The target was a DUF309 domain-containing protein from Bacillales, possibly just one domain of it: MKYAEDYLSFLVHFHGSRDYFECHEILEEYWKEIAPKERDSHWVGLIQIAVALYHERRGNKKGAARTLAKAVANLQAKKPELLKLGLDPEMLMNILGEVHQRMLTESPYESINLPIADQRLIEKCRFICLKEGYIWCSKSDMGNAALIDKHLIRDRSDVISERARQLSLRQTRMEDRP

The starting design was a 65-residue minibinder: RRRRIRRRIIRIMRENFGFDDVDESFFDGDNEANKREAYFYVRLYYLFNPLADDEERAELEAFLL

Predicted starting complex, target first:
Amino acid sequence: MKYAEDYLSFLVHFHGSRDYFECHEILEEYWKEIAPKERDSHWVGLIQIAVALYHERRGNKKGAARTLAKAVANLQAKKPELLKLGLDPEMLMNILGEVHQRMLTESPYESINLPIADQRLIEKCRFICLKEGYIWCSKSDMGNAALIDKHLIRDRSDVISERARQLSLRQTRMEDRP
Amino acid sequence: RRRRIRRRIIRIMRENFGFDDVDESFFDGDNEANKREAYFYVRLYYLFNPLADDEERAELEAFLL
């Protein structure tokens, strides 16, 4: 197996479910596991692509463009890393430039596909999509609020439970914020 | 103070994510949706900008949860 499972999951959600919120959660968790203090990591650049598209799809063109510019700035120096991930770095940078220009205008949101150069990676992702009931390289389901507005709707029970645990460890600071 | 925390969150949203028309009134009342919105952007800010310390992040996140 050449590619990490979390990277495969990211690709499947990015191209299949179009769940960009999930894309960000997957890679943030993975990146914290493997390189938690590498602040200019290419993983952050990939997260920024998904986050930028999430913002654009919701109509926040300004936030999308600012976030995508950060992804471009990060990834332009990461060609070896992108190659190891089975991507075409030059095609990727061209696609991101075009998307950035789209975000600066009134052009409508359109889903994009990352330029995967490794056919075996594509076949693996298509197989996972088939098993999960996704269509590889699908369009975003714009009528699905659970997808489009996920950060507003999702259950935050796990985050709230973790905050309660941390609160018991840091009681004095929390008393200044009732 | 809650006012200082509110201002810091608003600055993050305005400066990094294009929320130019958001001000301190964003957190007036018990608007859970606005806290959910801000929570997402605060987390992204600290993910993308390594200069802020963990104590500040914890304070902002605690206000938003």
């Amino acid at each position: 197996m050449k590619y990490a499972e979390d990277y495969l999951s990211f690709l499947v959600h990015f191209h299949g479910s179009r769940d960009y919120f999930e894309c960000h959660e997957i890679l943030e968790e993975y990146w914290k596991e493997i390189a938690p203090k590498e602040r200019d990591s290419h993983w952050v650049g990939l997260i920024q692509i998904a986050v930028a598209l999430y913002h654009e799809r919701r109509g926040n063109k300004k936030g999308a463009a600012r976030t995508l510019a950060k992804a471009v700035a990060n990834l332009q120096a990461k060609k070896p890393e992108l190659l190891k991930l089975g991507l075409d770095p030059e095609m990727l940078m061209n696609i991101l430039g075009e998307v950035h220009q789209r975000m600066l205008t009134e052009s409508p949101y359109e889903s994009i596909n990352l330029p995967i150069a490794d056919q075996r990676l594509i076949e693996k992702c298509r197989f996972i999509c088939l098993k999960e009931g996704y269509i590889w390289c699908s369009k975003s389901d714009m009528g699905n609020a659970a997808l489009i507005d996920k950060h507003l709707i999702r259950d935050r029970s796990d985050v709230i439970s973790e905050r309660a645990r941390q609160l018991s460890l840091r009681q004095t600071r929390m008393e200044d914020r009732p | 103070r809650r006012r200082r925390i509110r201002r810091r969150i608003i600055r993050i949203m305005r400066e990094n994510f294009g929320f130019d028309d958001v001000d301190e009134s964003f957190f007036d009342g018990d608007n859970e949706a606005n806290k959910r919105e801000a929570y997402f952007y605060v987390r992204l800010y600290y993910l993308f900008n390594p200069l802020a310390d963990d104590e500040e992040r914890a304070e902002l996140e605690a206000f938003l949860l």

The site was mostly helical, with nonpolar surface around target Val44, Ile47 and Val51, aromatic rings at Phe21 and Tyr54, and many basic residues, including Arg58, Arg66 and Arg156. The binder met it mainly through its second helix. All structures and changes in binding described here came from computation, not from experiment.

## Step 1

Glu37Phe and Arg43His, both in the binder's second helix, were predicted to worsen binding. Glu37 had made a salt bridge with target Arg58 and a hydrogen bond to target His151. Phenylalanine, unable to make either, only rested against target Leu152. His43 replaced a salt bridge to target Glu28 with a hydrogen bond and packing. The starting sequence remained the working design.

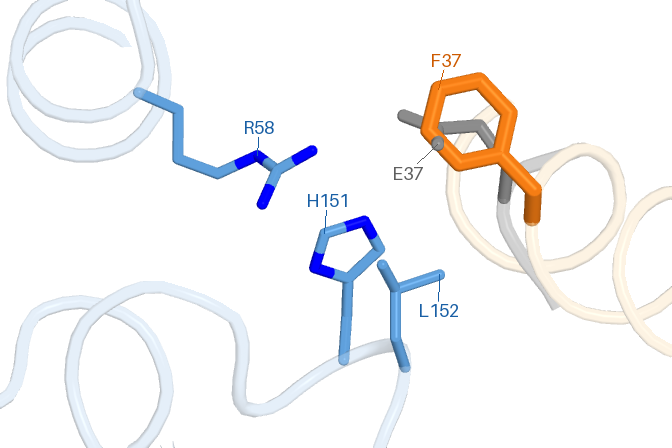
Glu37Phe, with the old side chain in gray, the new in orange, and target Arg58, His151 and Leu152 in blue. Dashes in these pictures mark polar contacts in a single prediction; only those that persist from model to model count as bonds in the text.

## Step 2

With Glu37Met and Tyr41Phe, the design was inferior by the score. It adopted a different pose, with Met37 against target Phe21 and His151, and Phe41 against target His24 and Val51. The salt bridge to target Arg58 was again missing, as was the hydrogen bond from Tyr41 to target His55.

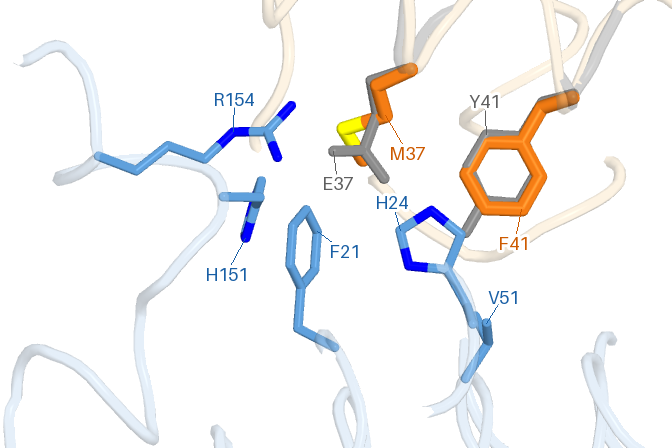
Glu37Met and Tyr41Phe near target Phe21, His24, Val51 and His151, with the old binder overlaid on the new pose.

## Step 3

Phe40Ser together with Phe48Tyr was predicted to destabilize the complex greatly. Phe40 had nestled against target Phe21, Tyr54 and His151, and Phe48 against target Val44, Ile47, Gln48, Val51 and Thr67. No reliable pose emerged, so the cause was uncertain, but making both positions more polar plausibly spoiled their hydrophobic packing.

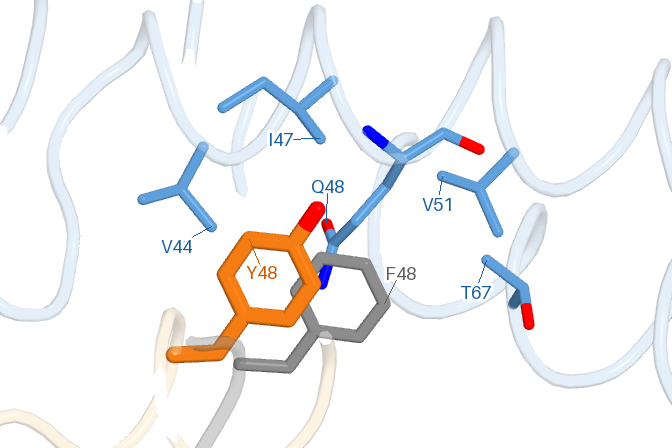
Phe48Tyr with target Val44, Ile47, Gln48, Val51 and Thr67.

## Step 4

The variant carrying Tyr39Ile and Leu47Gln was predicted to bind far worse. Ile39 lost the tyrosine's contact with target Val159. Gln47 found a hydrogen bond to target His24 but left target Trp31 and Ile47, which the leucine had covered. The new bond apparently could not repay the lost packing and the salt bridges that disappeared elsewhere.

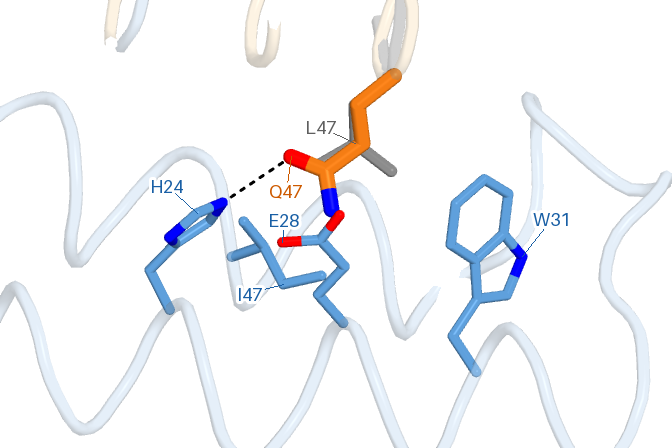
Leu47Gln with target His24, Glu28, Trp31 and Ile47.

## Step 5

At the binder's C-terminus, Leu64Glu and Leu65Trp proved inferior by the score. Position 64 only grazed the target before and after. The bulky Trp65 kept the leucine's contact with target Arg163 but lost target Val159, and farther away, binder Arg36 and Glu37 lost hydrogen bonds.

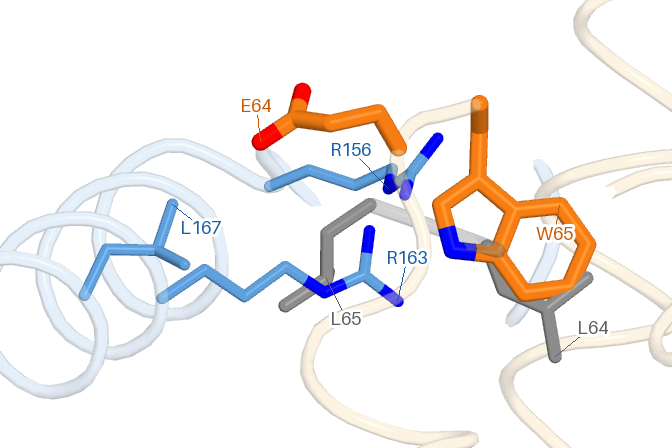
Leu65Trp and Leu64Glu near target Arg156, Arg163 and Leu167, with the old binder overlaid on the new pose.

## Step 6

Ala33Arg in the second helix and Ala58Asp in the third were predicted to stabilize the complex, and both entered the working design. Arg33 lay against target Leu152, which alanine had hardly reached, although it also brought a positive charge near target Arg58. Asp58 made no lasting contact. Added packing or an acid near target Arg170 may have helped, but neither change was tested alone.

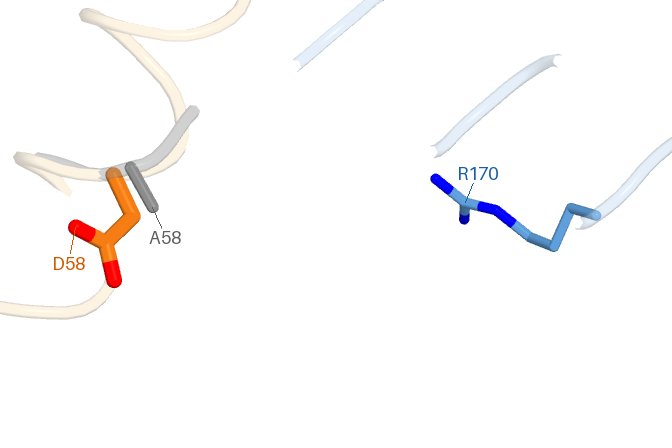
Ala58Asp with target Arg170.

## Step 7

Leu44Ile and Leu47Tyr made the new working design far inferior by the score. Leu44 had sat against target Val51, which isoleucine only brushed. Tyr47 hydrogen-bonded to the backbone of target Glu28 but left target Ile47, while binder Phe48 lost target Val51 and Thr67. Side-chain shape seemed to matter here, beyond hydrophobicity alone.

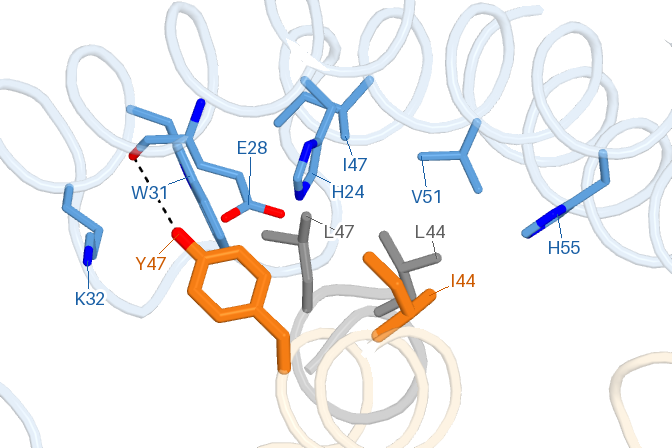
Leu47Tyr and Leu44Ile with target Glu28, Trp31, Lys32, Ile47 and Val51.

## Step 8

Predicted binding was much worse after Asn16Glu and Leu64Trp. In the first helix, Glu16 turned a hydrogen bond with target Lys70 into a salt bridge. Trp64, however, lost the backbone hydrogen bond that Leu64 made to target Arg156 in the working design. A new charge pair was no guarantee of improvement.

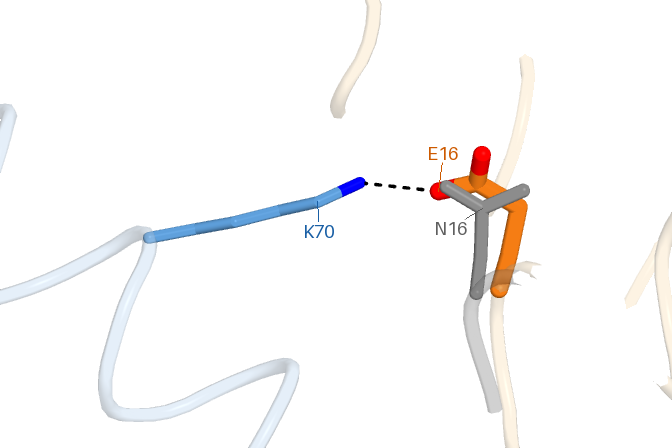
Asn16Glu with target Lys70.

## Step 9

Arg36Gly and Leu64Gln were predicted to destabilize the complex severely. Arg36 had lain against target Leu152 and Arg156 while hydrogen-bonding to the target backbone at Leu152 and Arg154. Glycine, which has no side chain and tends to weaken helices, kept almost none of this. Gln64 also lost the backbone bond to target Arg156.

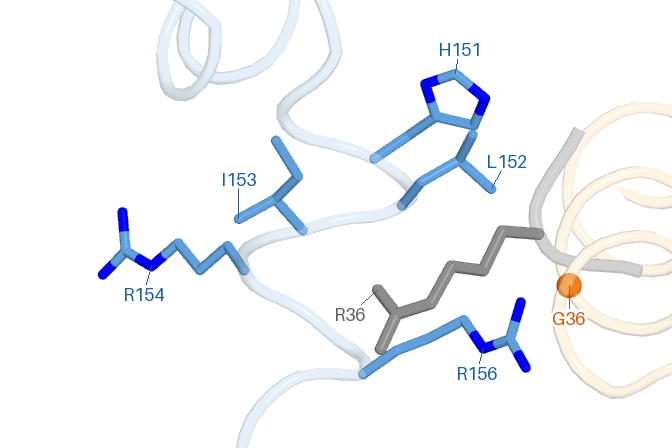
Arg36Gly with target Leu152, Arg154 and Arg156.

## Step 10

Pairing Arg36Tyr with Asp54Glu gave a design predicted to bind worse. The tyrosine ring covered target Leu152, Arg156 and Val159 but did not reproduce arginine's hydrogen bonds to the backbone. Binder position 54 had no stable contact in either form, so those missing bonds were the likelier cause.

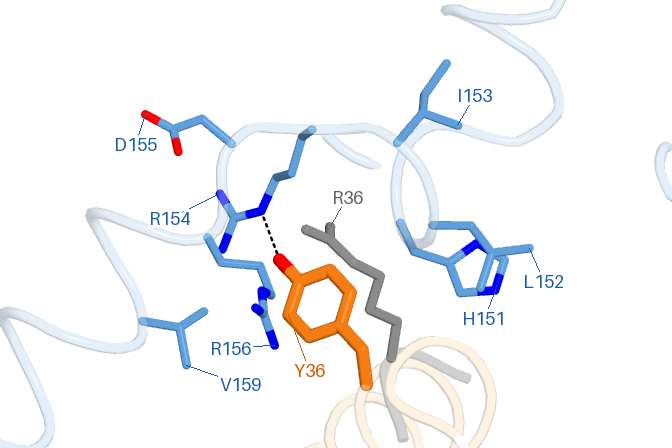
Arg36Tyr with target Leu152, Arg154, Arg156 and Val159.

## Step 11

Gly18Glu and Arg36Val were far inferior by the score. In the loop after the first helix, Glu18 gained a salt bridge with target Arg66, although binder Arg14 lost its backbone bond to that residue. Val36 still touched target Leu152 and Arg156, but its nonpolar side chain could offer the target backbone no hydrogen bonds.

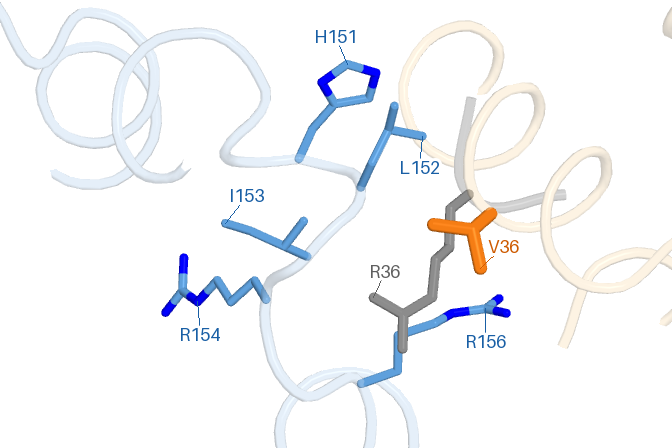
Arg36Val with target Leu152, Arg154 and Arg156.

## Step 12

With Tyr41Leu and Arg43Met, the binder was predicted to bind far better, and both changes joined the working design. Leu41 gave up the tyrosine's hydrogen bond and most of its contact with target His55, and binder Phe17 now settled against that histidine. Met43 had no lasting contact, so the salt bridge to target Glu28 vanished, but so did a close approach to the like charge of target Lys32. Repacking and relief of repulsion may have contributed, though the contacts did not explain so large a gain.

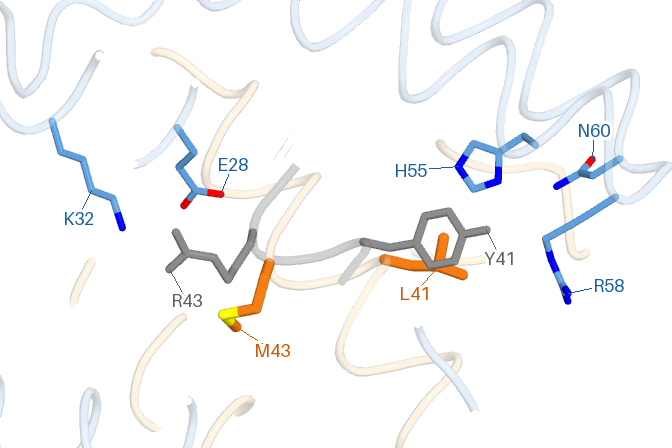
Tyr41Leu and Arg43Met with target Glu28, Lys32 and His55.

## Step 13

Asp54Glu and Asp58Glu left predicted binding about the same and were not kept. By now, the working design's Asp58 formed a salt bridge with target Arg170, and the longer glutamate preserved it. Binder position 54 lost only a faint contact with target Arg39. Polar links to target Arg163 also disappeared, with little net effect.

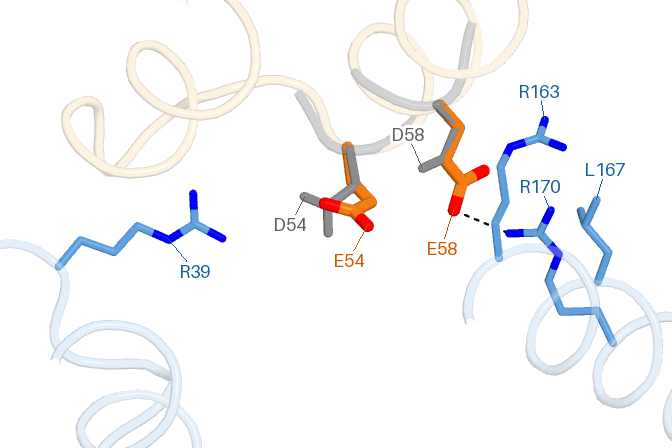
Asp58Glu and Asp54Glu with target Arg39, Arg163, Leu167 and Arg170.

## Step 14

Arg14Gly and Phe48Tyr were predicted to destabilize the complex. Gly14 kept the hydrogen bond to target Arg66, which came from the binder's backbone. Tyr48 held on to target Val44 and Gln48 but lost target Ile47, Val51 and Thr67, suggesting that its hydroxyl fitted poorly in this largely nonpolar pocket.

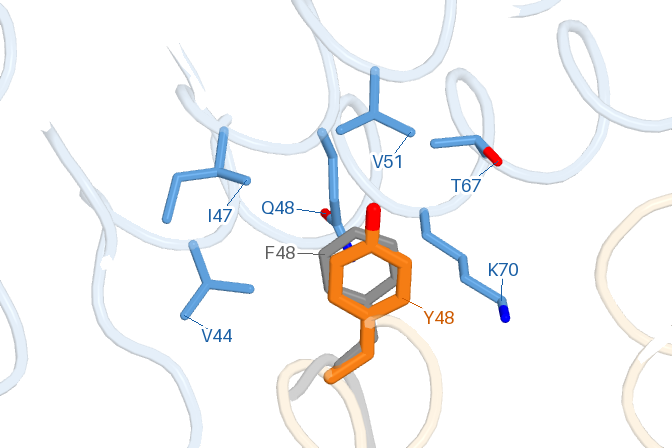
Phe48Tyr with target Val44, Ile47, Gln48, Val51 and Thr67.

## Step 15

Phe17Val with Arg36Trp came out far inferior by the score. Val17 retained a backbone bond to target Asn60 but no longer reached target His55. Trp36 packed broadly and even hydrogen-bonded to the backbone of target Leu152, yet lacked arginine's bond to target Arg154. Either loss could have mattered.

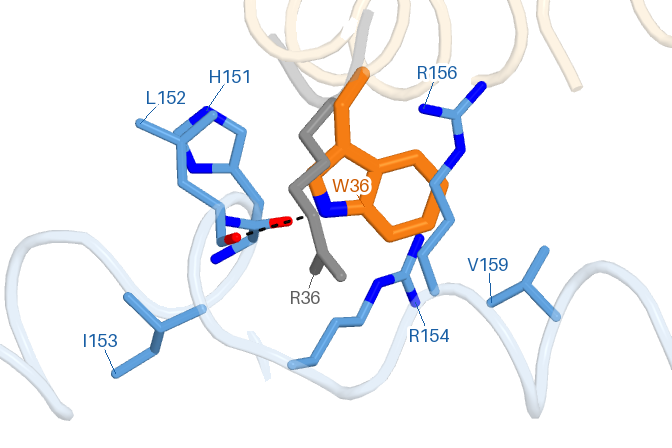
Arg36Trp with target Leu152, Arg154, Arg156 and Val159.

## Step 16

The combination of Gly18Trp and Phe48Tyr was predicted to bind much worse. Trp18 leaned on target Asn60, Lys62 and Gly63, which glycine had only skimmed, but nearby binder Arg14, Asn16 and Phe17 all lost contacts. Tyr48 kept only target Gln48. A disturbed loop may have compounded a poorly filled pocket.

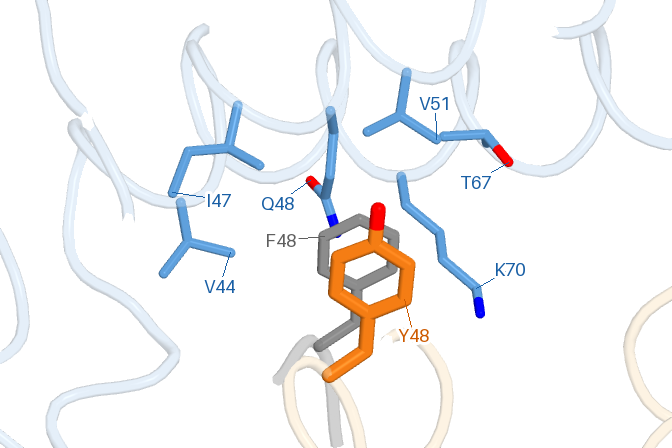
Phe48Tyr among target Val44, Ile47, Gln48, Val51 and Thr67.

## Step 17

Glu37Leu and Phe48Ile strongly destabilized the predicted complex. Leu37 still touched target His151 but could neither hydrogen-bond to it nor pair with target Arg58. The smaller Ile48 reached only target Val44, so it seemed unable to span the pocket as the ring had.

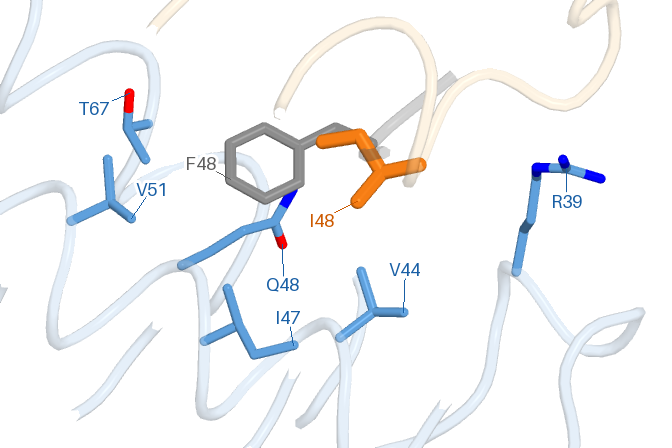
Phe48Ile with target Val44, Ile47, Gln48, Val51 and Thr67.

## Step 18

Arg36Phe and the loop change Ala52Leu were far inferior by the score. The pose shifted, and neither new side chain held a steady contact. Arginine's hold on the target backbone was gone, binder Phe17 left target His55, and binder Phe48 lost target Val44 and Ile47.

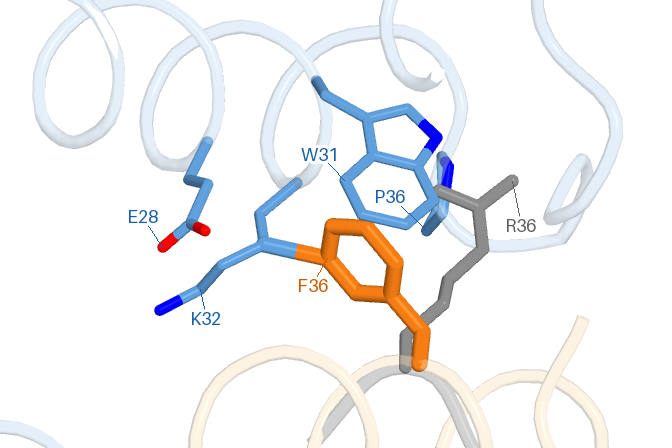
Arg36Phe with target Glu28, Trp31, Lys32 and Pro36, the old binder overlaid on the new pose.

## The final design

The best design came from step 12. It carried Ala33Arg, Tyr41Leu, Arg43Met and Ala58Asp, had a confidently modelled interface, and was predicted to bind far better than the start.

Its sequence was: RRRRIRRRIIRIMRENFGFDDVDESFFDGDNERNKREAYFLVMLYYLFNPLADDEERDELEAFLL

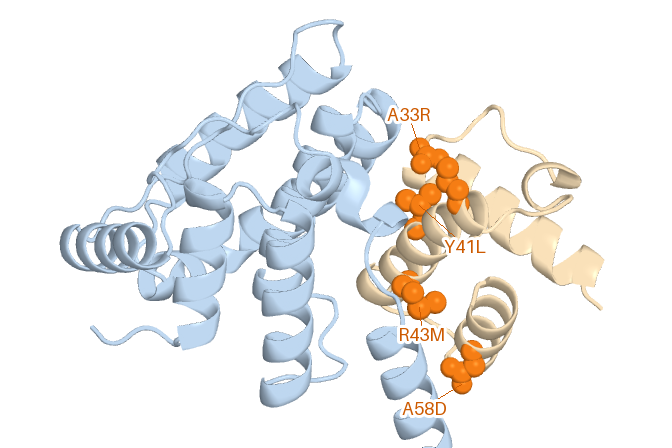
The final complex, with the target in pale blue, the binder in pale orange and the changed side chains as orange spheres.

## What this target wanted

The predictions favored a closely fitted hydrophobic face on the binder's second helix: Phe40 against the target's aromatic residues, Leu44 on target Val51, Leu47 on target Trp31 and Ile47, and Phe48 filling the neighboring pocket. Beside it, they favored specific polar partners, with Glu37 engaging target Arg58 and His151, and Arg36 reaching the backbone of target Arg154. Every variant that replaced one of these binder residues fared worse, although changes always came in pairs, so individual roles remained inferences.

Around that center, the favored design had Phe17 on target His55, Arg33 on target Leu152, an acid at position 58 facing target Arg170, and leucines at 64 and 65. Leu41 and Met43 together were preferred over the original tyrosine and arginine, so not every polar contact was worth preserving.

The predictions argued against tyrosine or isoleucine at binder position 48, polar or reshaped side chains on the hydrophobic face, nonpolar residues at 37, and trading the hydrogen bonding of Arg36 for aromatic bulk.